# An antibody Fv against a fibronectin type-III domain

The starting design is an antibody Fv that sits across strands and adjoining loops of a fibronectin type-III domain-containing protein from Percomorphaceae. The structures here are modelled, so every effect on binding is a prediction, not a measurement.

Target, possibly one domain of the protein: DSGGHKTYFYYSIVMDPIENVKPKDSTTMIVEFTPSTGASEYIVRVQNNDGFFREDTVLMSPAEIENLTPFTSYSFSIMAVNSGGRSQPSLSVTGKTGTVMQ

Starting design: VH: QVQLKESGPGLVAPSQSLSITCTVSGLSILTGPFNWVRQPPGKGLEWLGMIFSDGEKLYNSTLKSRLSISKDNSKSQIFLKMNSLQTIDDARYYCVRTKSGPSALEYWGQGTLVTVSA VL: QAVVTQESALTTSPGETVTLTCRSSTGAVTTSNNVNWVQEKPDHLFTGLIGATNKRVPGVPARFSGSLIGDKAALTITGAQTEDEAIYFCALQINNQIVFGGGTKLTVL

HC and LC mark the antibody's heavy and light chains, each numbered sequentially. Residues with neither label belong to the target.

In CDR-H2, HC Phe52 rests against Phe53 and Glu55, HC Ser53 hydrogen-bonds to Glu55 and Arg86, and HC Asp54 forms a salt bridge with Arg45. CDR-H1 reaches Glu41, Thr57 and Gly85, while the LC meets Phe52 and Thr69. Each step is compared with the parent, the best design so far.

## The HC loops and the LC edge

Q: HC Leu30 lies against Gly85. What does leucine 30 to histidine do?

A: The variant is predicted to bind worse, and its placement is uncertain. A polar ring may suit this backbone surface less well than an aliphatic chain.

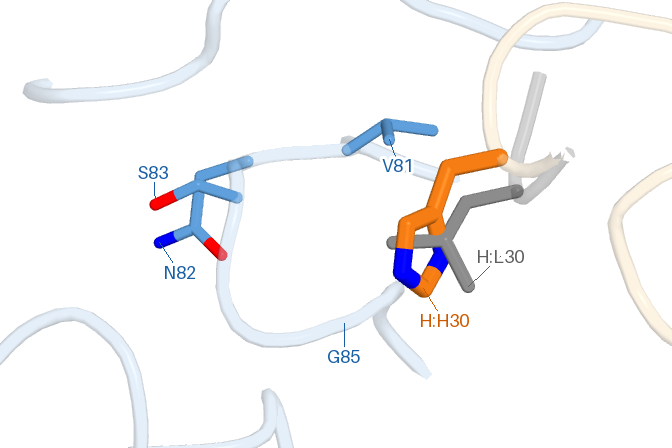
HC leucine 30 to histidine, overlaid on the parent's pose near Val81 and Gly85, with the old side chain gray, the new one orange and target residues blue. Throughout, dashed lines are the polar contacts of just the one model drawn; the text follows the consensus of the predictions, so the two can differ.

Q: HC Ser53 bonds to Glu55 and Arg86, HC Glu56 touches Phe53, and LC Gln93 touches Phe52. What follows from HC serine 53 to lysine, HC glutamate 56 to alanine and LC glutamine 93 to tyrosine?

A: Predicted binding is worse, with no reliable pose. Losing the serine hydroxyl could matter, but the replacements cannot be judged separately.

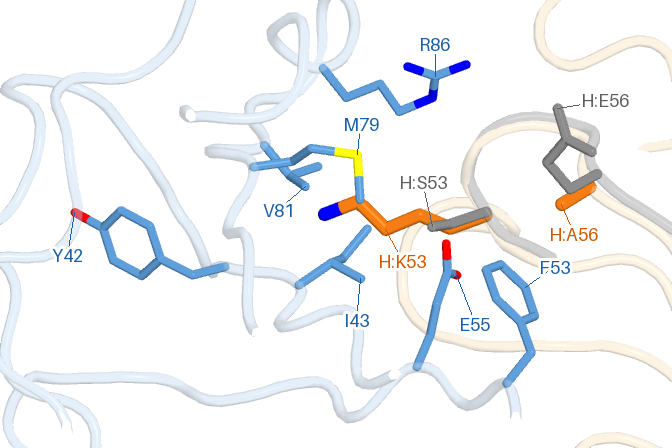
HC serine 53 to lysine and glutamate 56 to alanine, overlaid on the parent's pose near Phe53, Glu55 and Arg86.

Q: HC Phe52 covers Phe53 and Glu55. How does phenylalanine 52 to isoleucine fare?

A: It is predicted to bind far worse and finds no dependable position. Isoleucine is still hydrophobic, so the ring's broad, flat face is probably what is missed.

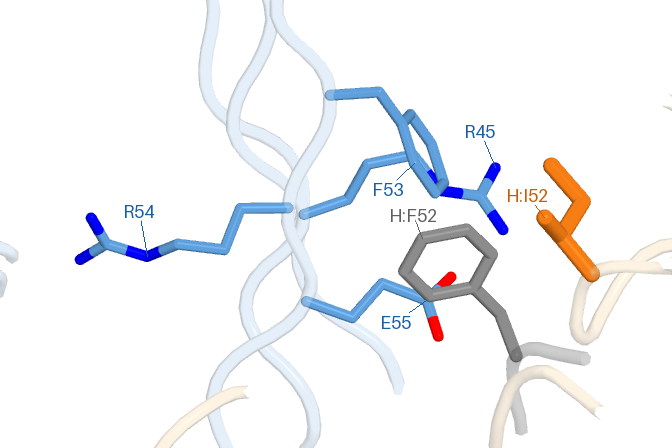
HC phenylalanine 52 to isoleucine beside Phe53 and Glu55.

Q: HC Leu58 only grazes Phe53. What about leucine 58 to glycine?

A: Binding is predicted to be far worse, and the pose is unresolved. So light a contact does not explain this; leucine may help hold CDR-H2 in shape.

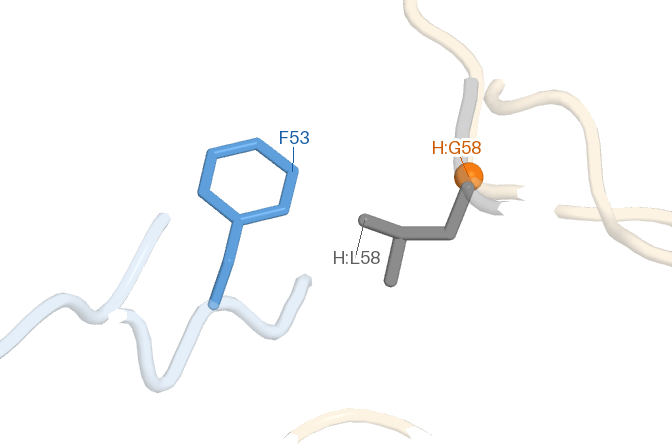
HC leucine 58 to glycine, overlaid on the parent's pose beside Phe53.

Q: This step combines HC serine 53 to alanine, LC threonine 31 to isoleucine and LC serine 32 to histidine. The old residues respectively bond to Glu55 and Arg86, brush Thr27, Asn67 and Leu68, and bond to Thr69. What happens?

A: The combination is predicted to bind far worse, with no trustworthy placement. Each replacement removes a hydroxyl, so lost hydrogen bonding may contribute.

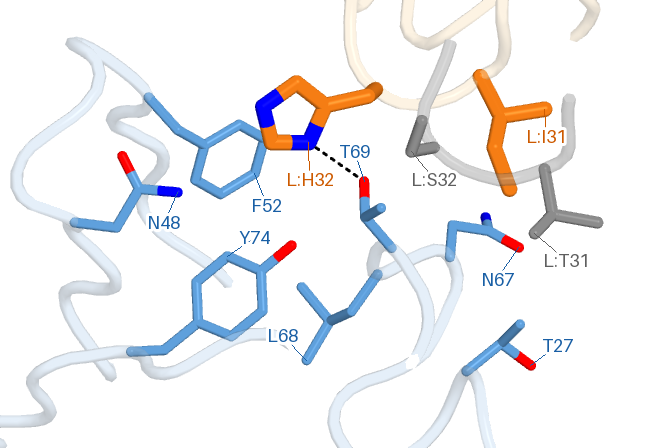
LC serine 32 to histidine and threonine 31 to isoleucine near Asn67, Leu68 and Thr69.

## CDR-H1, CDR-L1 and their neighbors

Q: HC Pro33 has no steady contact with the target. What does proline 33 to isoleucine do?

A: It is predicted to bind better and becomes the parent. HC Ile33 packs against Glu55, HC Thr31 gains contact with Ile43 and Val81, and LC Thr31 bonds to Thr69. Isoleucine probably fills unused space and helps seat the loop.

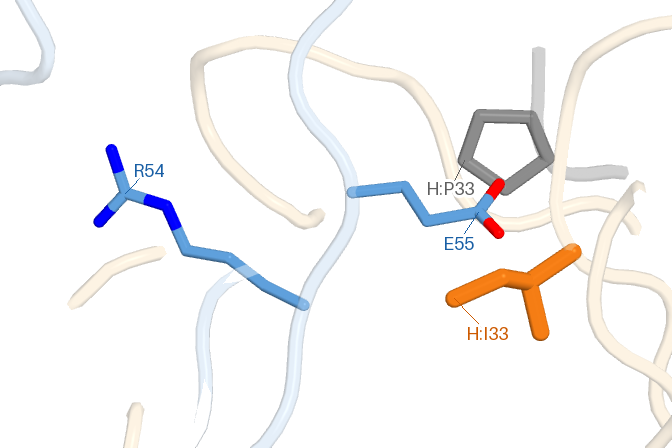
HC proline 33 to isoleucine beside Arg54 and Glu55.

Q: HC Leu30 now touches Val81 and Gly85, HC Ile33 touches Glu55, and LC Ser32 bonds to Thr69. What comes of HC leucine 30 to phenylalanine, HC isoleucine 33 to asparagine and LC serine 32 to lysine?

A: Predicted binding is far worse, and no clear pose emerges. Crowding at HC 30 or poorer packing at HC 33 is plausible, but neither is isolated.

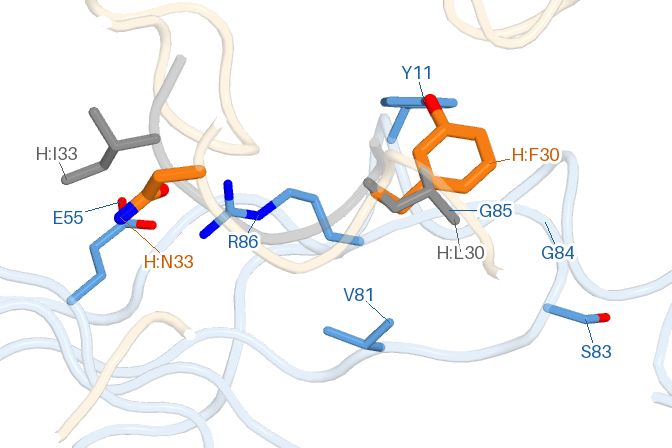
HC leucine 30 to phenylalanine and isoleucine 33 to asparagine near Glu55, Val81 and Gly85.

Q: LC Ser32 bonds to Thr69 through both side chain and backbone. What about serine 32 to glutamine?

A: This variant is predicted to bind better and is carried forward. LC Gln32 keeps the backbone bond and also bonds to Asn48 and the backbone of Asp50. HC Gly101 gains a backbone bond with Glu55. The longer, neutral amide apparently reaches partners that serine cannot.

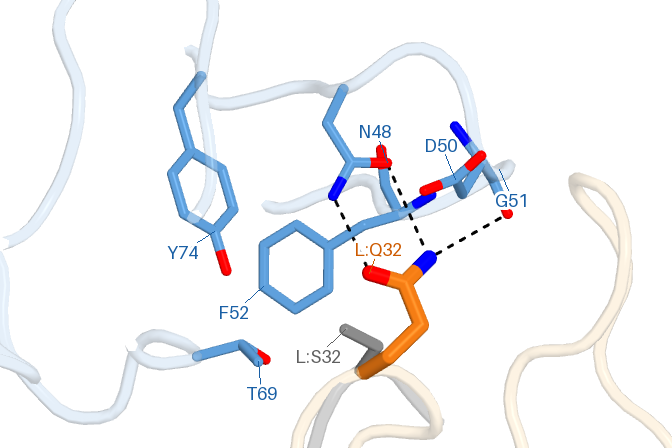
LC serine 32 to glutamine among Asn48, Asp50 and Thr69.

Q: HC Ser53 still bonds to Glu55 and Arg86. How does serine 53 to asparagine fare?

A: It is predicted to bind far worse, without a settled pose. Asparagine can hydrogen-bond too, but its larger amide may not fit the hydroxyl's geometry.

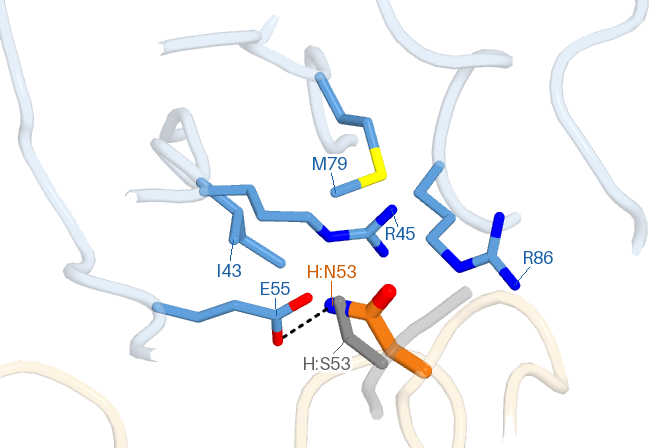
HC serine 53 to asparagine near Ile43, Glu55 and Arg86.

Q: HC Ile33 leans on Glu55. What does isoleucine 33 to glycine do?

A: The prediction is worse binding. Glycine scarcely reaches Glu55, and HC contacts elsewhere are lost, from Leu30 to Val81, Thr31 to Ile43 and Gly101 to Glu55. New LC contacts with Phe52 and Asn67 do not compensate. Bulk here seems to support the surrounding fit.

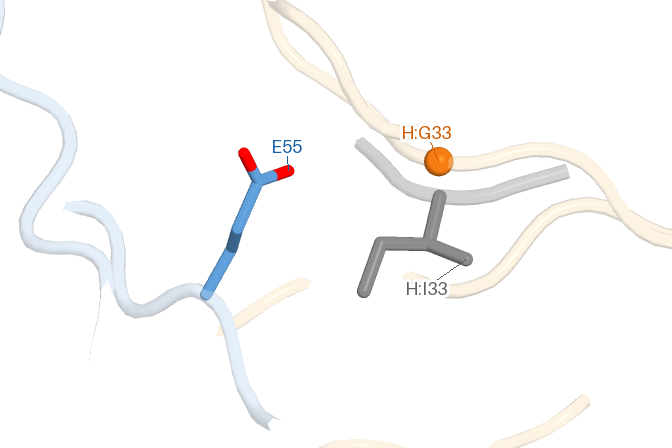
HC isoleucine 33 to glycine beside Glu55.

## The strand face and its flanking loops

Q: HC Met50 touches Phe53, HC Ser53 bonds to Glu55 and Arg86, and HC Ser100 bonds to Thr57. What follows from methionine 50 to leucine, serine 53 to threonine and serine 100 to glutamine?

A: Together they are predicted to bind better, giving a new parent. HC Leu50 stays on Phe53. HC Thr53 keeps serine's bonds and adds packing against Ile43 and Met79. HC Gln100 bonds to Glu55 and Thr57 and lies along Asp56.

Nearby, HC Leu30 trades Val81 for Arg86, while HC Asp54 gains Pro89 and no longer sits close to the like-charged Glu55. Added packing and reduced repulsion may both help, though no single replacement can take the credit.

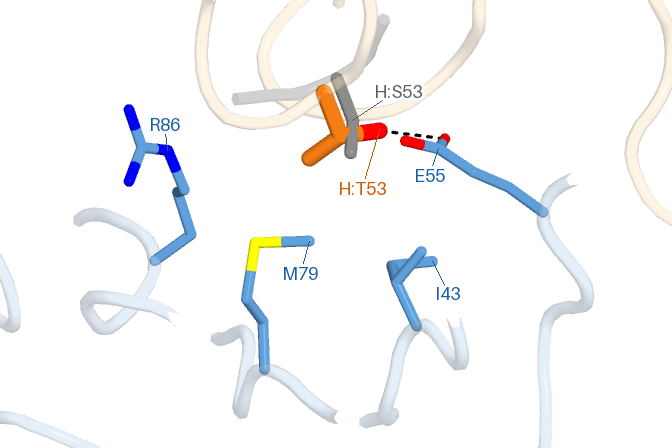
HC serine 53 to threonine among Ile43, Glu55, Met79 and Arg86.

Q: HC Thr31 touches Ile43 and Val81, HC Leu50 touches Phe53, and LC Gln32 bonds to Asn48, Asp50 and Thr69. What about HC threonine 31 to isoleucine, HC leucine 50 to glycine and LC glutamine 32 to glutamate?

A: The variant is predicted to bind far worse and cannot be placed reliably. Glutamate could repel Asp50, and glycine could leave a gap beside Phe53.

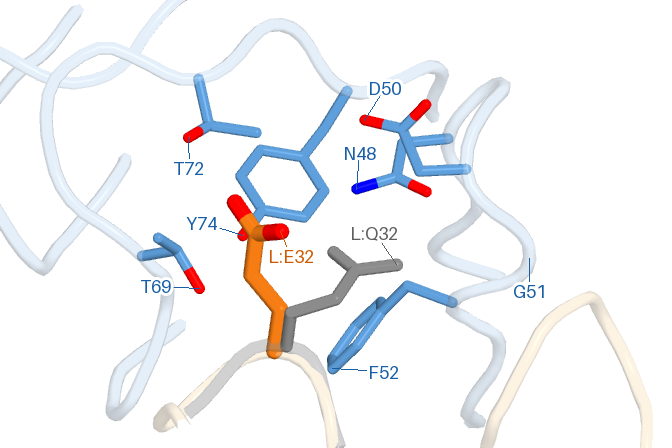
LC glutamine 32 to glutamate, overlaid on the parent's pose near Asn48, Asp50 and Thr69.

Q: HC Thr31 packs against Ile43 and Val81, HC Thr53 packs against Ile43 and Met79, and LC Thr31 bonds to Thr69. What comes of HC threonine 31 to serine, HC threonine 53 to serine and LC threonine 31 to glycine?

A: Binding is predicted to be worse. HC Ser31 keeps Ile43 and bonds to Glu41 but loses Val81. HC Ser53 retains the hydrogen bonds without the packing, and LC Gly31 only skims Phe52 and Thr69. HC Asp54 again nears Glu55, and LC Gln32 loses its bond to Asp50. The threonine methyl groups may matter, though their effects are not separated.

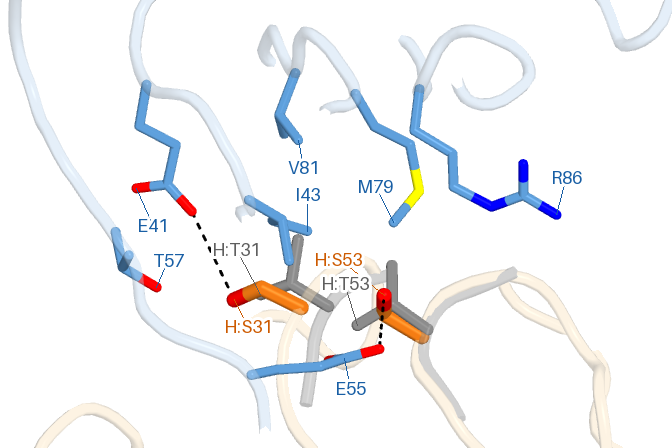
HC threonine 53 to serine and threonine 31 to serine near Glu41, Ile43, Met79 and Val81.

Q: HC Thr53 touches Ile43 and Met79 and bonds to Glu55 and Arg86. What does threonine 53 to isoleucine do?

A: Predicted binding is far worse, leaving the pose in doubt. Isoleucine keeps the branching but is larger and lacks the hydroxyl, which suggests that hydrophobic packing alone is insufficient.

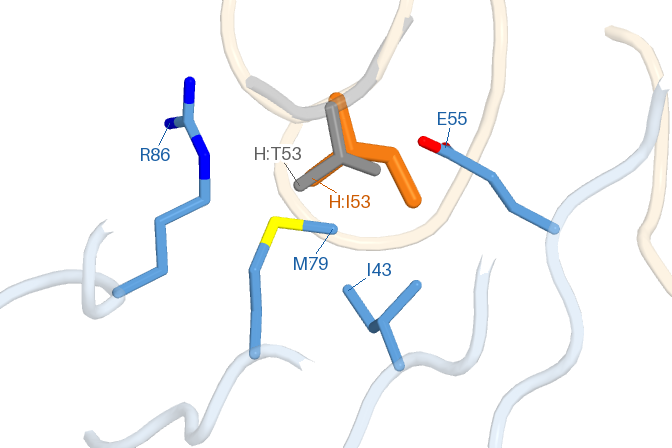
HC threonine 53 to isoleucine among Ile43, Glu55, Met79 and Arg86.

Q: HC Gly32 grazes Glu55, HC Thr53 bonds to Glu55 and Arg86, and LC Thr31 bonds to Thr69. What about HC glycine 32 to serine, HC threonine 53 to proline and LC threonine 31 to serine?

A: This set is predicted to bind far worse, with no convincing pose. Proline has neither a hydroxyl nor a backbone NH to donate, although the other replacements may contribute.

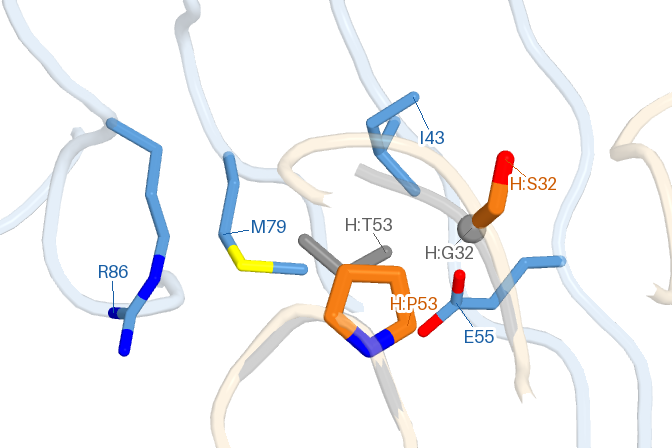
HC threonine 53 to proline and glycine 32 to serine, overlaid on the parent's pose near Glu55 and Arg86.

Q: HC Thr31 touches Ile43 and Val81, HC Asp54 pairs with Arg45, and HC Leu58 touches Phe53. What follows from threonine 31 to tryptophan, aspartate 54 to isoleucine and leucine 58 to proline?

A: Far worse binding is predicted, and the placement is unreliable. Added bulk, loss of the salt bridge and a distorted backbone are all possible causes.

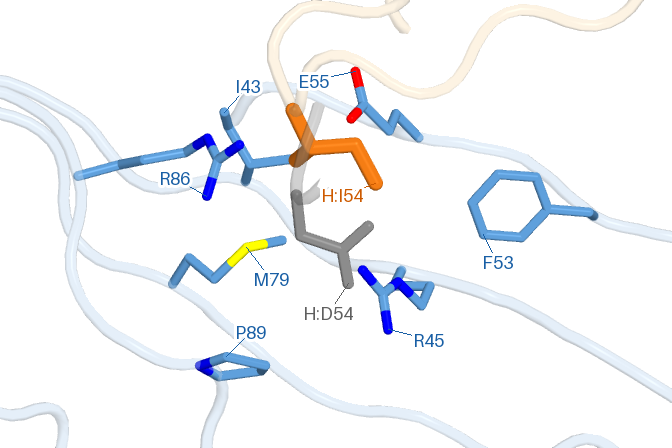
HC aspartate 54 to isoleucine near Arg45, Met79, Arg86 and Pro89.

Q: HC Phe52 covers Arg45, Phe53 and Glu55, HC Asp54 pairs with Arg45, and LC Asn95 brushes Asp50 and Gly51. How do HC phenylalanine 52 to leucine, HC aspartate 54 to serine and LC asparagine 95 to threonine fare?

A: They are predicted to bind far worse, with no firm pose. Losing the ring echoes the earlier isoleucine result at HC 52, but the missing charge could also matter.

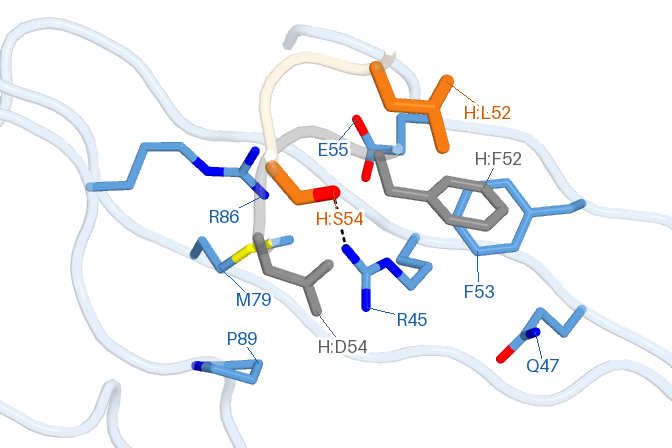
HC aspartate 54 to serine and phenylalanine 52 to leucine near Arg45, Phe53 and Glu55.

Q: HC Leu30 rests on Gly85 and Arg86. What does leucine 30 to valine do?

A: Predicted binding is about the same, so the parent stays. Valine touches the same residues, suggesting that a smaller aliphatic side chain suffices.

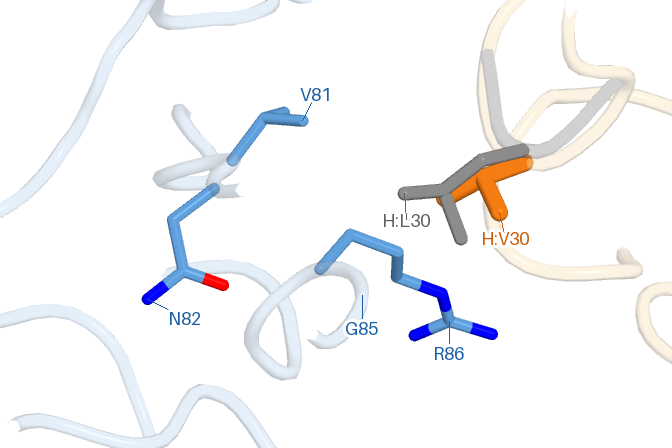
HC leucine 30 to valine beside Gly85 and Arg86.

## What this target wants from a binder

The best design carries HC Ile33, Leu50, Thr53 and Gln100 with LC Gln32. It is predicted to bind far better than the start, and its interface is modelled with confidence.

Final design: VH: QVQLKESGPGLVAPSQSLSITCTVSGLSILTGIFNWVRQPPGKGLEWLGLIFTDGEKLYNSTLKSRLSISKDNSKSQIFLKMNSLQTIDDARYYCVRTKQGPSALEYWGQGTLVTVSA VL: QAVVTQESALTTSPGETVTLTCRSSTGAVTTQNNVNWVQEKPDHLFTGLIGATNKRVPGVPARFSGSLIGDKAALTITGAQTEDEAIYFCALQINNQIVFGGGTKLTVL

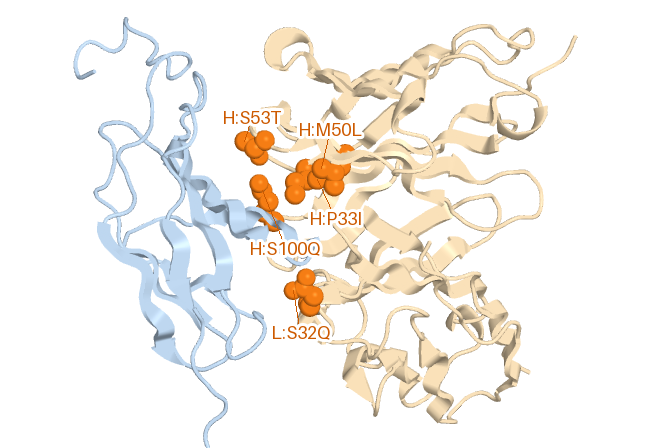
The final complex, with the target pale blue, the binder pale orange and side chains that differ from the start as orange spheres.

The predictions place CDR-H2 at the heart of the interface. They favor an aromatic ring at HC 52, against Arg45, Phe53 and Glu55. At HC 53 they favor a small hydroxyl side chain for Glu55, with threonine also reaching Ile43 and Met79. HC Asp54 and Glu56 supply negative charge for Arg45, though neither was changed alone.

Around this core, they favor aliphatic side chains: leucine or valine at HC 30, isoleucine at HC 33, and leucine at HC 58 beside Phe53. At LC 32, glutamine's neutral amide suits Asn48 and Asp50. HC Leu50 and Gln100 fit too, but their support comes from a combined step.

The clearest things to avoid are histidine at HC 30, glycine at HC 33 or 58, isoleucine at HC 52, and asparagine or isoleucine at HC 53. Each is predicted to weaken binding on its own.